Student: The target is a transport-associated protein from Haliscomenobacter, possibly a single domain of it: MISDEVLQPIEIQKKDIELALAGNESLDTNDIEVIVSGSNVKLVGQVNTWLQREEAGRIASNAAGVKSLDNELMVTFNEEYVY

The starting antibody Fv, numbered sequentially along each chain, is: VH: QVQLQQSGADLVRPGASVKLSCTASGFKIKYTYMHWVKQRPEQGLEWIGRIRPVLGEIKYAPKFQDKATLTADTSSNTAYLQLSSLTSEDTAVYYCGRGKSISSWGQGTTLTVSS VL: DIVMTQSQKLMSTSVGDRVSITCKASQIVDDYLAWYQQKPGQSPKPLIYLASIRFTGVPDRFTGSGSGTDFTLTINNVQSDDLADYFCLQYYDTPLTFGAGTKLELK

Backbone model:
Amino acid sequence: MISDEVLQPIEIQKKDIELALAGNESLDTNDIEVIVSGSNVKLVGQVNTWLQREEAGRIASNAAGVKSLDNELMVTFNEEYVY
Amino acid sequence: QVQLQQSGADLVRPGASVKLSCTASGFKIKYTYMHWVKQRPEQGLEWIGRIRPVLGEIKYAPKFQDKATLTADTSSNTAYLQLSSLTSEDTAVYYCGRGKSISSWGQGTTLTVSS
Amino acid sequence: DIVMTQSQKLMSTSVGDRVSITCKASQIVDDYLAWYQQKPGQSPKPLIYLASIRFTGVPDRFTGSGSGTDFTLTINNVQSDDLADYFCLQYYDTPLTFGAGTKLELK
């Protein structure tokens, strides 16, 4: 058991999550907002596919200090993209 | 195929109001920031404000707080910029834009205010 | 308001050259800095966000660097199609503010 009084908690760095998301070629991160609250991360915004939603969640949850993820990304669909 | 289609050029008289529109396709404006930007040759690009419809959040640049009103109609996927008490200083090209960094821009709407 | 200063208003170059366009913020903006290209009669075209990340479809000869207050857009192997105005934007804090622009022209 590690005492919290002895160790600096790992603080989530919003920018690190944003950079990790931007490094994934399948994601367009301009519609994804990362909200950090303590050890929790919330993703809000929109993506085009369920795979993109899951991949964004995986990337965010793997970041240092993240203990929980609230993935509120909407998978949006416009008929102009359906072929 | 993200696209922002803006309303056409407009010629208005001083003292009037105008409402410019920006209709989005390829994404839902409800879940993103929608920005408005003014451009004049000598003044460059000036950020007017942004709206985030899902949160009901609107922010204005101080210069535009008494000039501009931003609204959004999520059912028609259309953002609006209303400009009031028009003067010659409001003659400009107005752009809408989307995203945290403005990642997509409309084609621009030329507004001319003349007597 | 955060003031964005592009100290060079006009830069002359030749096809094939490497040019660097700078942008300085009056306060720390971390990495929340974007770059745009604009040609006459057109809307701005996005190039870079988060100081160094290219928007989709932007050629890799465009690179962004810097953090905090000092930022650089570098264009390697300049093409005639790159002759345009270039603007930075900080989106760290509202109001969002643009640099006045740097015009790139052919020698």
């Amino acid at each position: 058991m590690i005492s919290d009084e002895v160790l600096q908690p790992i603080e989530i760095q919003k920018k690190d999550i944003e950079l990790a998301l931007a490094g994934n070629e399948s994601l367009d991160t301009n519609d994804i907002e990362v909200i950090v609250s303590g050890s929790n991360v919330k993703l809000v915004g929109q993506v085009n596919t369920w795979l993109q939603r899951e991949e964004a969640g995986r990337i965010a949850s793997n970041a240092a200090g993240v203990k929980s993820l609230d993935n509120e990304l909407m998978v949006t669909f416009n008929e102009e993209y359906v072929y | 195929q993200v696209q922002l289609q803006q309303s056409g050029a407009d010629l208005v008289r001083p003292g009037a109001s105008v409402k410019l529109s920006c209709t989005a396709s390829g994404f839902k404006i409800k879940y993103t920031y929608m920005h408005w930007v003014k451009q004049r040759p000598e003044q460059g690009l000036e950020w007017i404000g942004r709206i985030r419809p899902v949160l009901g959040e609107i922010k204005y640049a101080p210069k535009f707080q008494d000039k501009a009103t931003l609204t959004a109609d999520t059912s028609s996927n259309t953002a609006y910029l209303q400009l009031s008490s028009l003067t010659s200083e409001d003659t400009a090209v107005y752009y809408c834009g989307r995203g945290k960094s403005i990642s997509s821009w409309g084609q621009g709407t030329t507004l001319t205010v003349s007597s | 308001d955060i003031v964005m200063t592009q100290s060079q208003k006009l830069m002359s170059t030749s096809v094939g050259d490497r040019v660097s366009i700078t942008c300085k913020a009056s306060q720390i903006v971390d990495d929340y800095l974007a770059w745009y290209q604009q040609k006459p009669g057109q809307s701005p075209k996005p190039l870079i966000y988060l100081a160094s990340i290219r928007f989709t479809g932007v050629p890799d000869r465009f690179t962004g660097s810097g953090s905090g207050t000092d930022f650089t857009l570098t264009i390697n192997n300049v093409q005639s199609d790159d002759l345009a105005d270039y603007f930075c934007l900080q989106y760290y804090d509202t109001p969002l503010t643009f640099g006045a622009g740097t015009k790139l022209e052919l020698k």

Every structure and binding effect we discuss is computed rather than measured.

Which direction does predicted binding move with VL Y49F and VL L50H?

Tutor: Downward. In the parent sequence, VL Tyr49 rests against target Ala22 and hydrogen-bonds to Thr29, while VL Leu50 covers the target's helical Glu18 and Leu19. Phenylalanine lacks the hydroxyl, and histidine is more polar than leucine. Either could matter, but the variant has no reliable modelled arrangement to inspect.

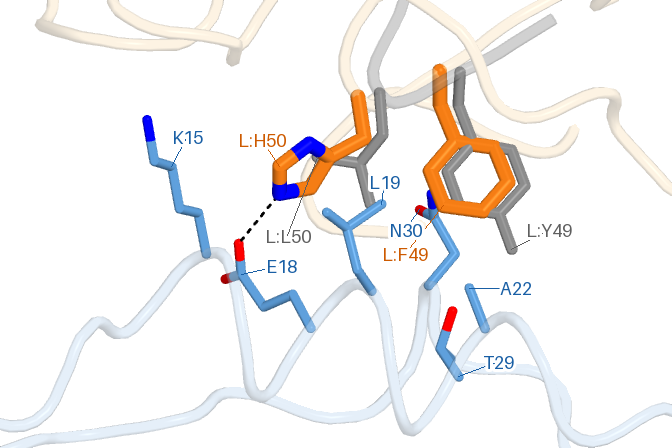
VL Y49F and L50H near target Glu18, Leu19, Ala22 and Thr29, with old side chains gray, new ones orange and target residues blue. Here and below, any dashes link polar atoms that lie close in one sampled model; only those that persist from model to model count as bonds in the text.

Student: Is the variant with VL Y32T and VL L50M predicted to be a stronger binder than the parent sequence, or a weaker one?

Tutor: A much weaker one. VL Tyr32 both lies against target Glu18 and hydrogen-bonds to it. Threonine is probably too short for that, and methionine brings a more flexible chain to the same helix. With no dependable structure, this is inference.

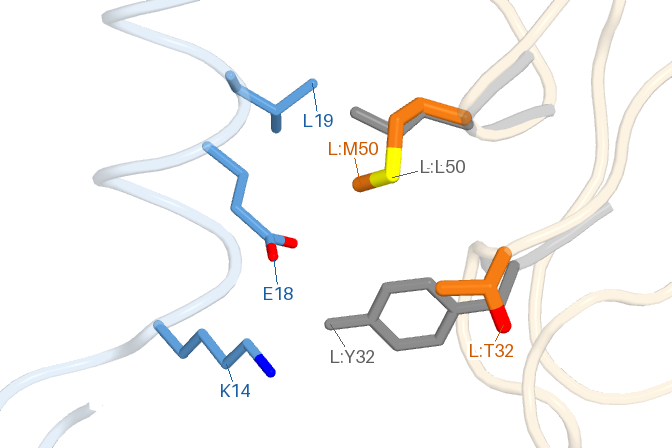
VL Y32T and L50M beside target Lys14, Glu18 and Leu19.

Student: Can VH R52N with VL L50K be regarded as beneficial for engaging the target?

Tutor: No, the pair is predicted to be detrimental. Asparagine cannot reproduce the salt bridge from VH Arg52 to target Glu33, and lysine puts a charge where leucine meets the target's nonpolar Leu19. The complex is too uncertain to show which matters.

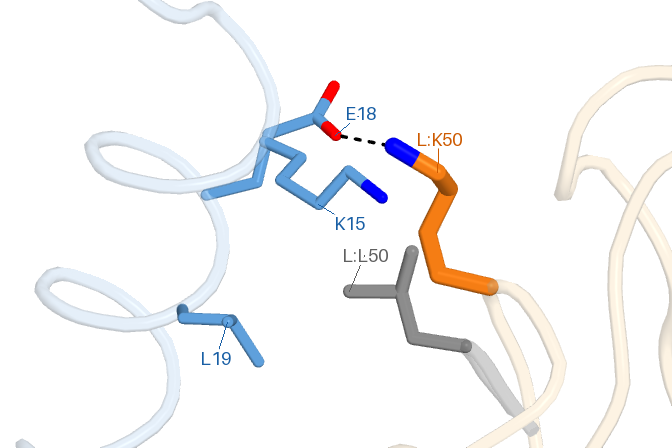
VL L50K beside target Lys15, Glu18 and Leu19.

Student: Does the variant with VH Y31I and VL L50F retain less predicted affinity than the parent sequence?

Tutor: Yes, far less. VH Tyr31 spreads its ring across target Gly45, Gln46, Met74 and Thr76. Branched isoleucine may cover those strands poorly, and phenylalanine may crowd the helix, though no trustworthy placement emerges to confirm either.

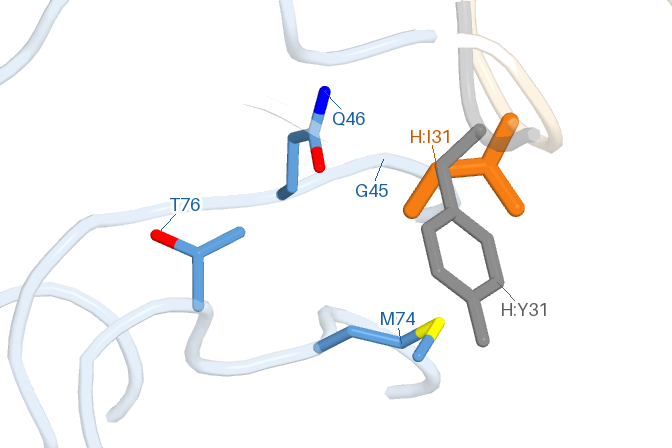
VH Y31I with target Gly45, Gln46, Met74 and Thr76.

Student: Which way does computed binding move with VH K28L and VL Y91R?

Tutor: Sharply downward. VH Lys28 leans on target Thr76 and hydrogen-bonds through its backbone to Gln46, while VL Tyr91 has no lasting contact. Leucine could keep a backbone bond but may suit this polar spot less well. The variant's binding geometry is unresolved.

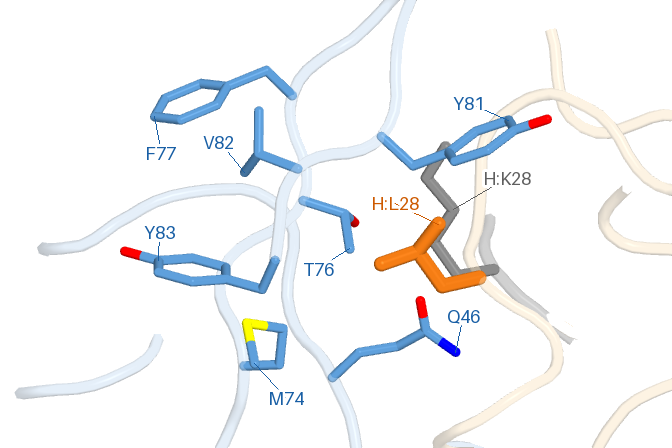
VH K28L near target Gln46, Met74 and Thr76.

Student: Should we expect a stronger or a weaker binder from VH I58L with VH K100R?

Tutor: A weaker one is predicted. VH Ile58 makes no consistent contact, but VH Lys100 forms a salt bridge with target Glu18 and hydrogen-bonds to the backbones of Asn30 and Ile32. Arginine keeps the charge, yet its broader tip may fit badly. No reliable complex is available to check.

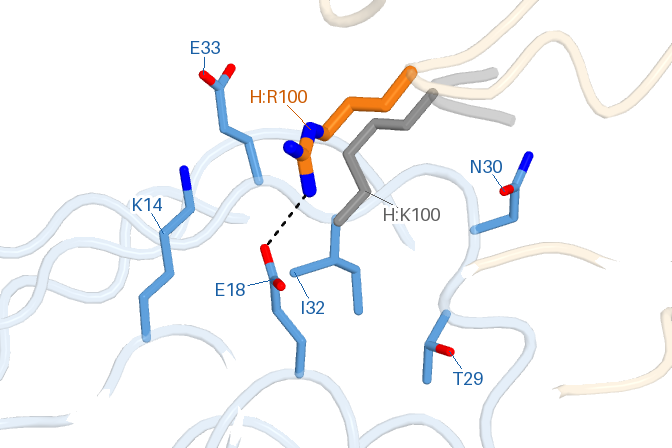
VH K100R among target Glu18, Asn30, Ile32 and Glu33.

Student: Do VH V54N and VL I53V count as beneficial for engagement?

Tutor: Yes, they are predicted to be, and both enter the parent sequence. VH Asn54 grazes target Val44, where valine had no steady contact. The smaller VL Val53 keeps target Ala22 but gives up Leu19, and VH Arg52 loses its salt bridge to target Glu33. These contacts do not explain the gain.

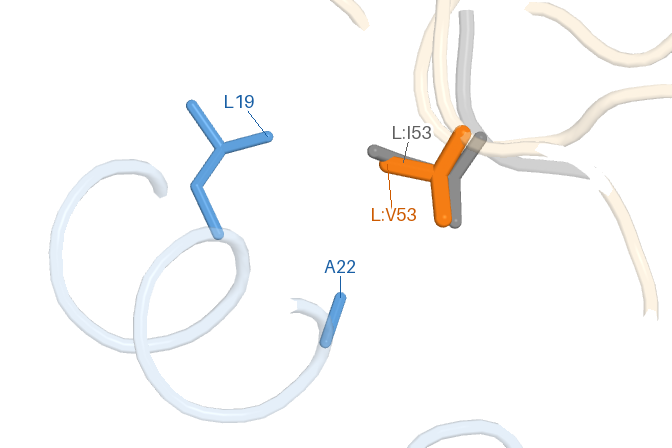
VL I53V beside target Leu19 and Ala22.

Student: With VH S101R and VL L50I, is less affinity retained in the model?

Tutor: Yes, less. VH Ser101 hydrogen-bonds twice to target Asn30, whereas arginine just rests on it and bonds to Thr29. VL Ile50 keeps target Leu19 but loses Glu18. VL Tyr49 and Val53 also lose their links to target Thr29 and Ala22. A new bond from VH Ser103 to target Asn30 apparently cannot compensate.

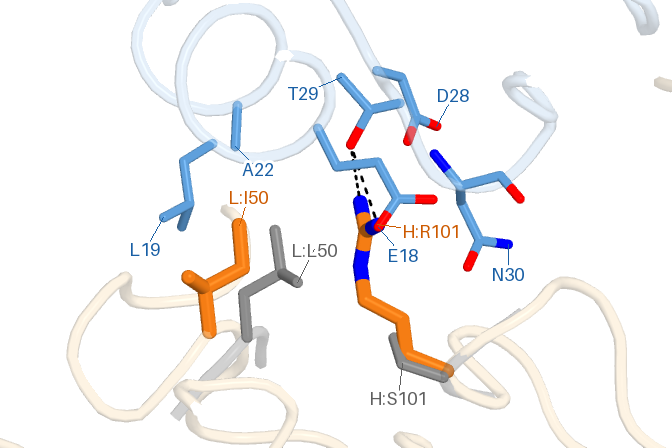
VH S101R and VL L50I with target Glu18, Leu19, Thr29 and Asn30.

Student: Where does predicted binding go with VH Y31R and VH S101Q?

Tutor: Steeply downward. Arginine substitutes a flexible, charged chain for the ring lying over target Met74 and its neighbors, and glutamine may be too long to copy serine's bonds to target Asn30. Both explanations are tentative, as the variant finds no convincing placement.

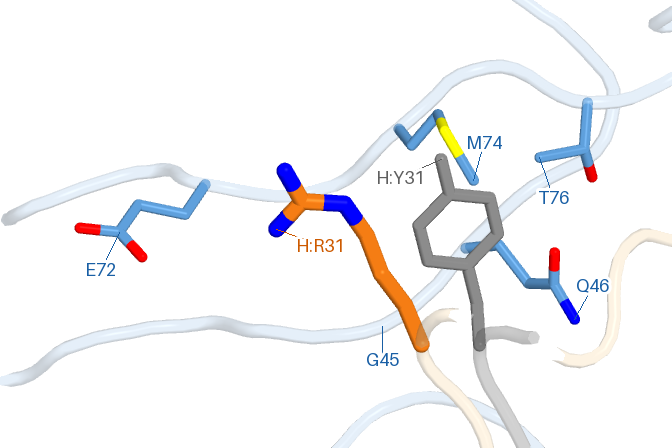
VH Y31R near target Gly45, Gln46, Met74 and Thr76.

Student: Which better describes the variant with VH R52H and VL Y92D, stronger or weaker than the parent sequence?

Tutor: Stronger, by prediction, so both replacements are carried forward. VH Arg52 only skims target Glu33, Val44 and Gly45 by now, and histidine skims Val44 alone. VL position 92 has no stable contact either way. VH Leu55 settles onto target Val44, perhaps given room by the shorter histidine, while VH Lys100 loses its packing against target Asn30.

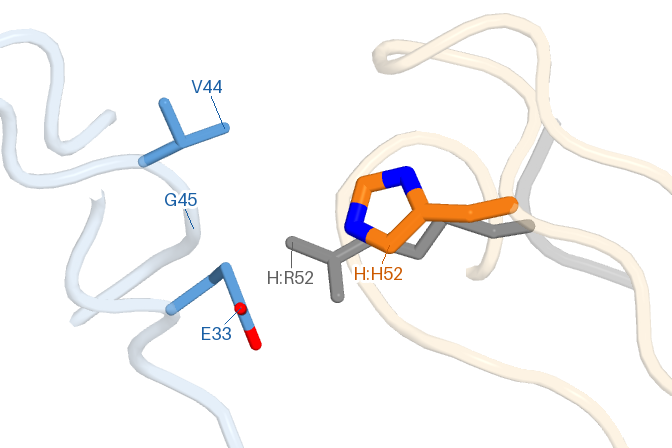
VH R52H beside target Glu33, Val44 and Gly45.

Student: Can VH T32V with VH G99R be called beneficial?

Tutor: No, it is computed to be highly detrimental. Valine resembles threonine in shape but lacks a hydroxyl to bond with target Asp31. VH Gly99 brushes target Asn30, and arginine may be too bulky there. The modelled complex is too doubtful to separate these effects.

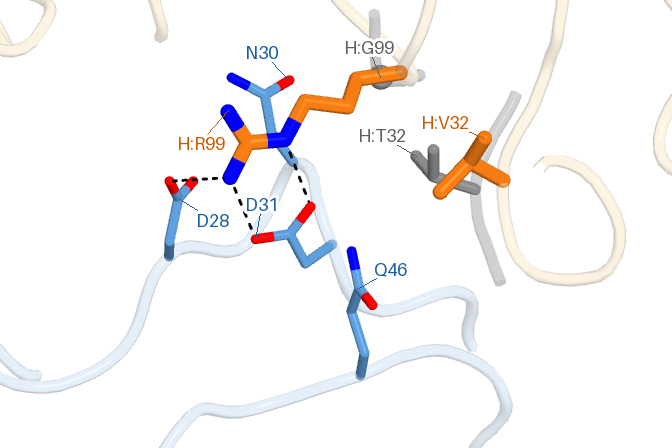
VH T32V and G99R near target Asp28, Asn30, Asp31 and Gln46.

Student: Does the variant with VH F27N and VL L50V hold less predicted affinity than the parent sequence?

Tutor: Yes, it holds less. VH Asn27 gains a hydrogen bond to target Asp31 and meets Gln46 more fully than phenylalanine does. However, VL Val50 trades target Glu18 for Ala22, which VL Val53 stops touching. Leucine's longer reach may be worth more than the added bond.

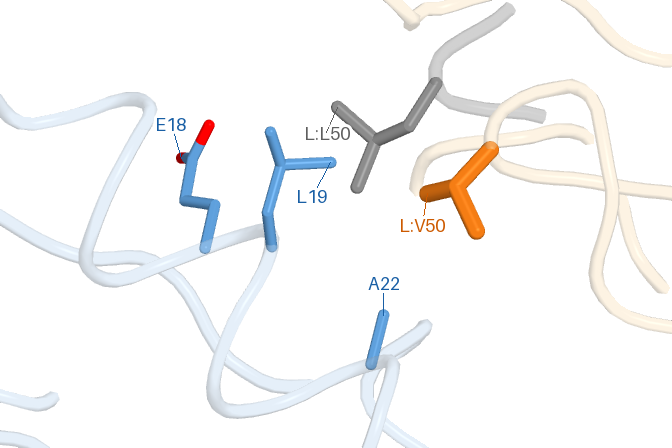
VL L50V with target Glu18, Leu19 and Ala22.

Student: In which direction do VH Y31H and VL Y32E take modelled binding?

Tutor: Far downward. The smaller ring of VH His31 keeps target Gly45, Gln46 and Met74 but misses Thr76. VL Glu32 replaces a hydrogen bond to target Glu18 with a nearby negative charge, which probably repels it. VL Tyr49 also loses its bond to target Thr29.

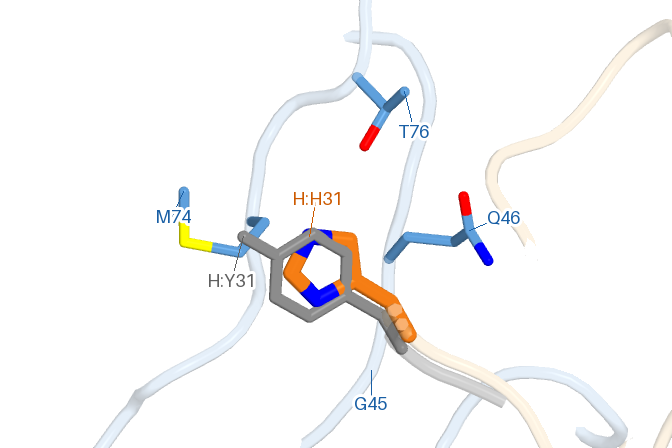
VH Y31H with target Gly45, Gln46, Met74 and Thr76.

Student: Do VH R98K and VH G99L make a stronger predicted binder or a weaker one?

Tutor: A far weaker one. VH Arg98 pairs with both Asp28 and Asp31 of the target, while lysine reaches only Asp31. VH Leu99 presses against target Asn30 and Asp31, but VH Lys100 loses its backbone bond to Asn30 and VH Ser103 its contact there. Bulk in place of glycine may distort this loop.

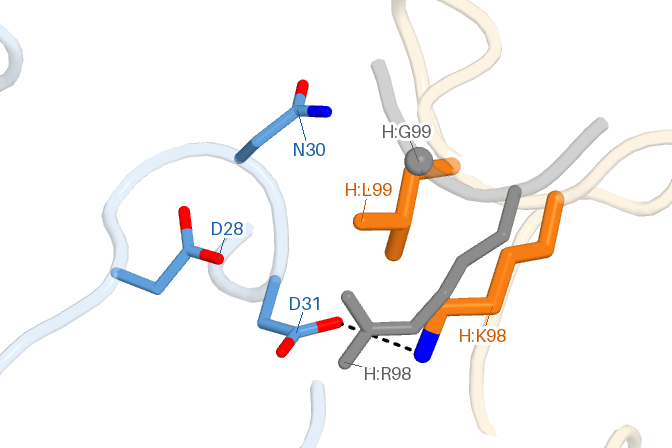
VH R98K and G99L beside target Asp28, Asn30 and Asp31.

Student: Is VL D31G with VL L50H beneficial for engaging the target?

Tutor: No, the prediction is that it is detrimental. Glycine gives up the light touch of VL Asp31 on target Lys15 and Leu19. VL His50 keeps target Glu18 but loses Leu19, and the bond from VL Tyr49 to target Thr29 disappears. Poorer coverage of the helix is a plausible cause.

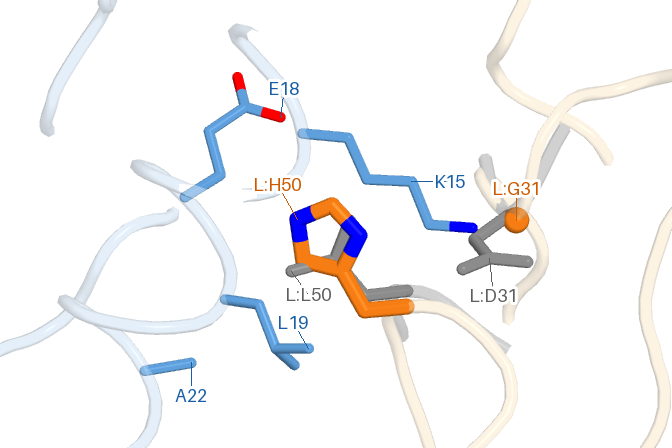
VL D31G and L50H near target Lys15, Glu18, Leu19 and Ala22.

Student: Does the variant with VH I58L and VL Y91R retain less computed affinity than the parent sequence?

Tutor: No, it holds more, and it becomes the parent sequence. VL Arg91 forms a salt bridge with target Glu18, where tyrosine made no steady contact. VH position 58 still has none, so the bridge is the likelier cause, though it is not isolated. Both replacements appeared in losing variants of an earlier parent, which casts suspicion on their partners there, VH K28L and K100R.

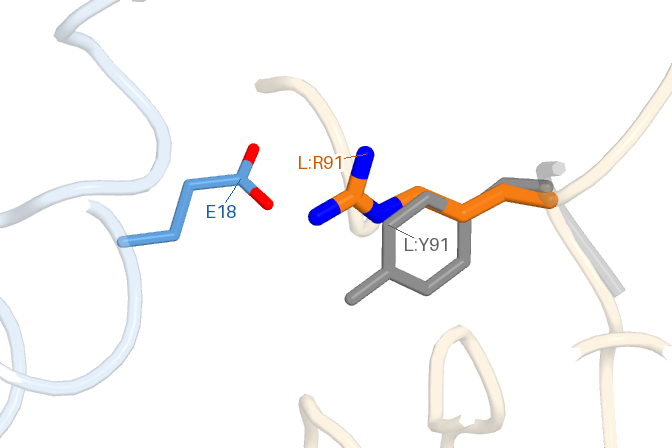
VL Y91R beside target Glu18.

Student: Which way is binding expected to move with VH T32R and VH G99Q?

Tutor: Downward. VH Arg32 turns threonine's hydrogen bond with target Asp31 into a salt bridge and bonds to Gln46, while VH Gln99 bonds to target Asp28 and Asp31. But VH Lys28 loses target Gln46 and Thr76, and VH Lys100 loses its backbone bond to target Asn30. The new contacts seem to displace more valuable ones.

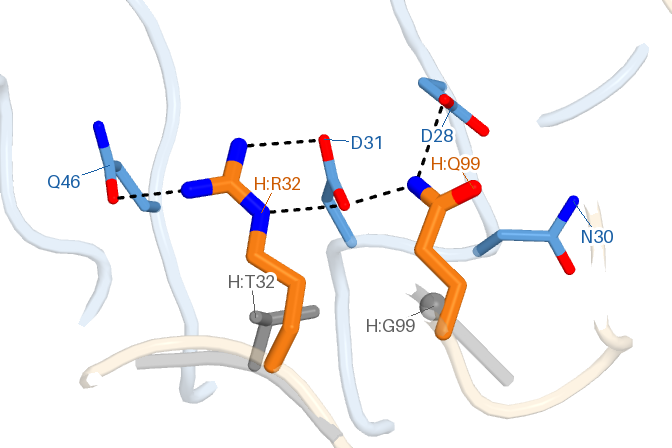
VH T32R and G99Q among target Asp28, Asn30, Asp31 and Gln46.

Student: Is the variant with VH K28R and VL V53I better described as stronger or weaker?

Tutor: Neither; it is predicted to bind about equally, and the parent sequence stays. VH Arg28 keeps lysine's contacts with target Gln46 and Thr76, and VL Ile53 sits on target Ala22 as valine does. Both conserve the side chain's character, which probably explains the tolerance.

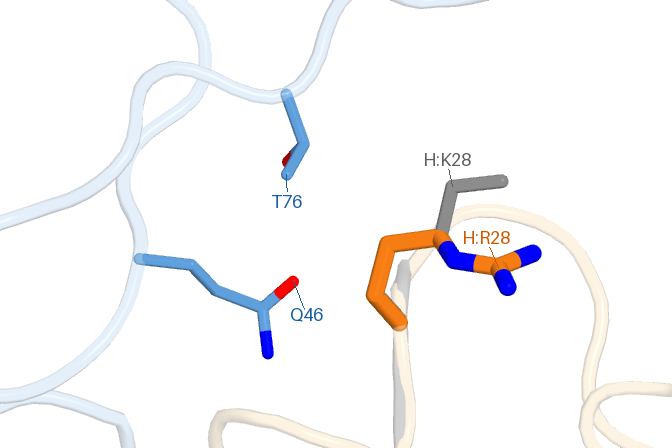
VH K28R beside target Gln46 and Thr76.

Student: Which design is best overall?

Tutor: The one carrying VH R52H, V54N and I58L with VL I53V, Y91R and Y92D. It is predicted to bind far better than the start, with moderate confidence in its interface. Its sequence is: VH: QVQLQQSGADLVRPGASVKLSCTASGFKIKYTYMHWVKQRPEQGLEWIGRIHPNLGELKYAPKFQDKATLTADTSSNTAYLQLSSLTSEDTAVYYCGRGKSISSWGQGTTLTVSS VL: DIVMTQSQKLMSTSVGDRVSITCKASQIVDDYLAWYQQKPGQSPKPLIYLASVRFTGVPDRFTGSGSGTDFTLTINNVQSDDLADYFCLQRDDTPLTFGAGTKLELK

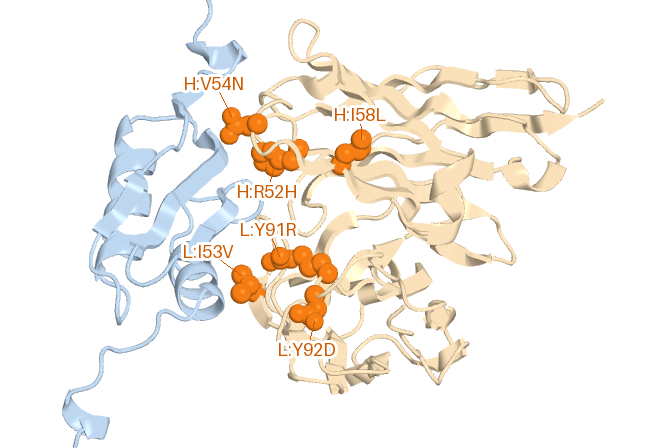
The whole final complex, with the target pale blue, the binder pale orange and side chains that differ from the start as orange spheres.

Student: What does this target want from a binder?

Tutor: The predictions favor positive charges facing its acidic residues: VH Arg98 at target Asp31, VH Lys100 at target Glu18 and Glu33, and VL Arg91 at target Glu18. They favor tyrosine at VH 31 to cover the strands and at VL 32 to bond with target Glu18. Small hydroxyl side chains, VH Thr32 and Ser101, suit target Asp31 and Asn30, and either lysine or arginine serves at VH 28. Aliphatic residues complete the fit, with VL Leu50 and valine or isoleucine at VL 53 on the helix, and VH Leu55 on target Val44.

They disfavor bulk at VH Gly99, a negative charge beside target Glu18, replacing VL Leu50 or either of those tyrosines, and new bonds that cost existing backbone ones. Because every variant pairs two replacements, each single-position preference remains an inference.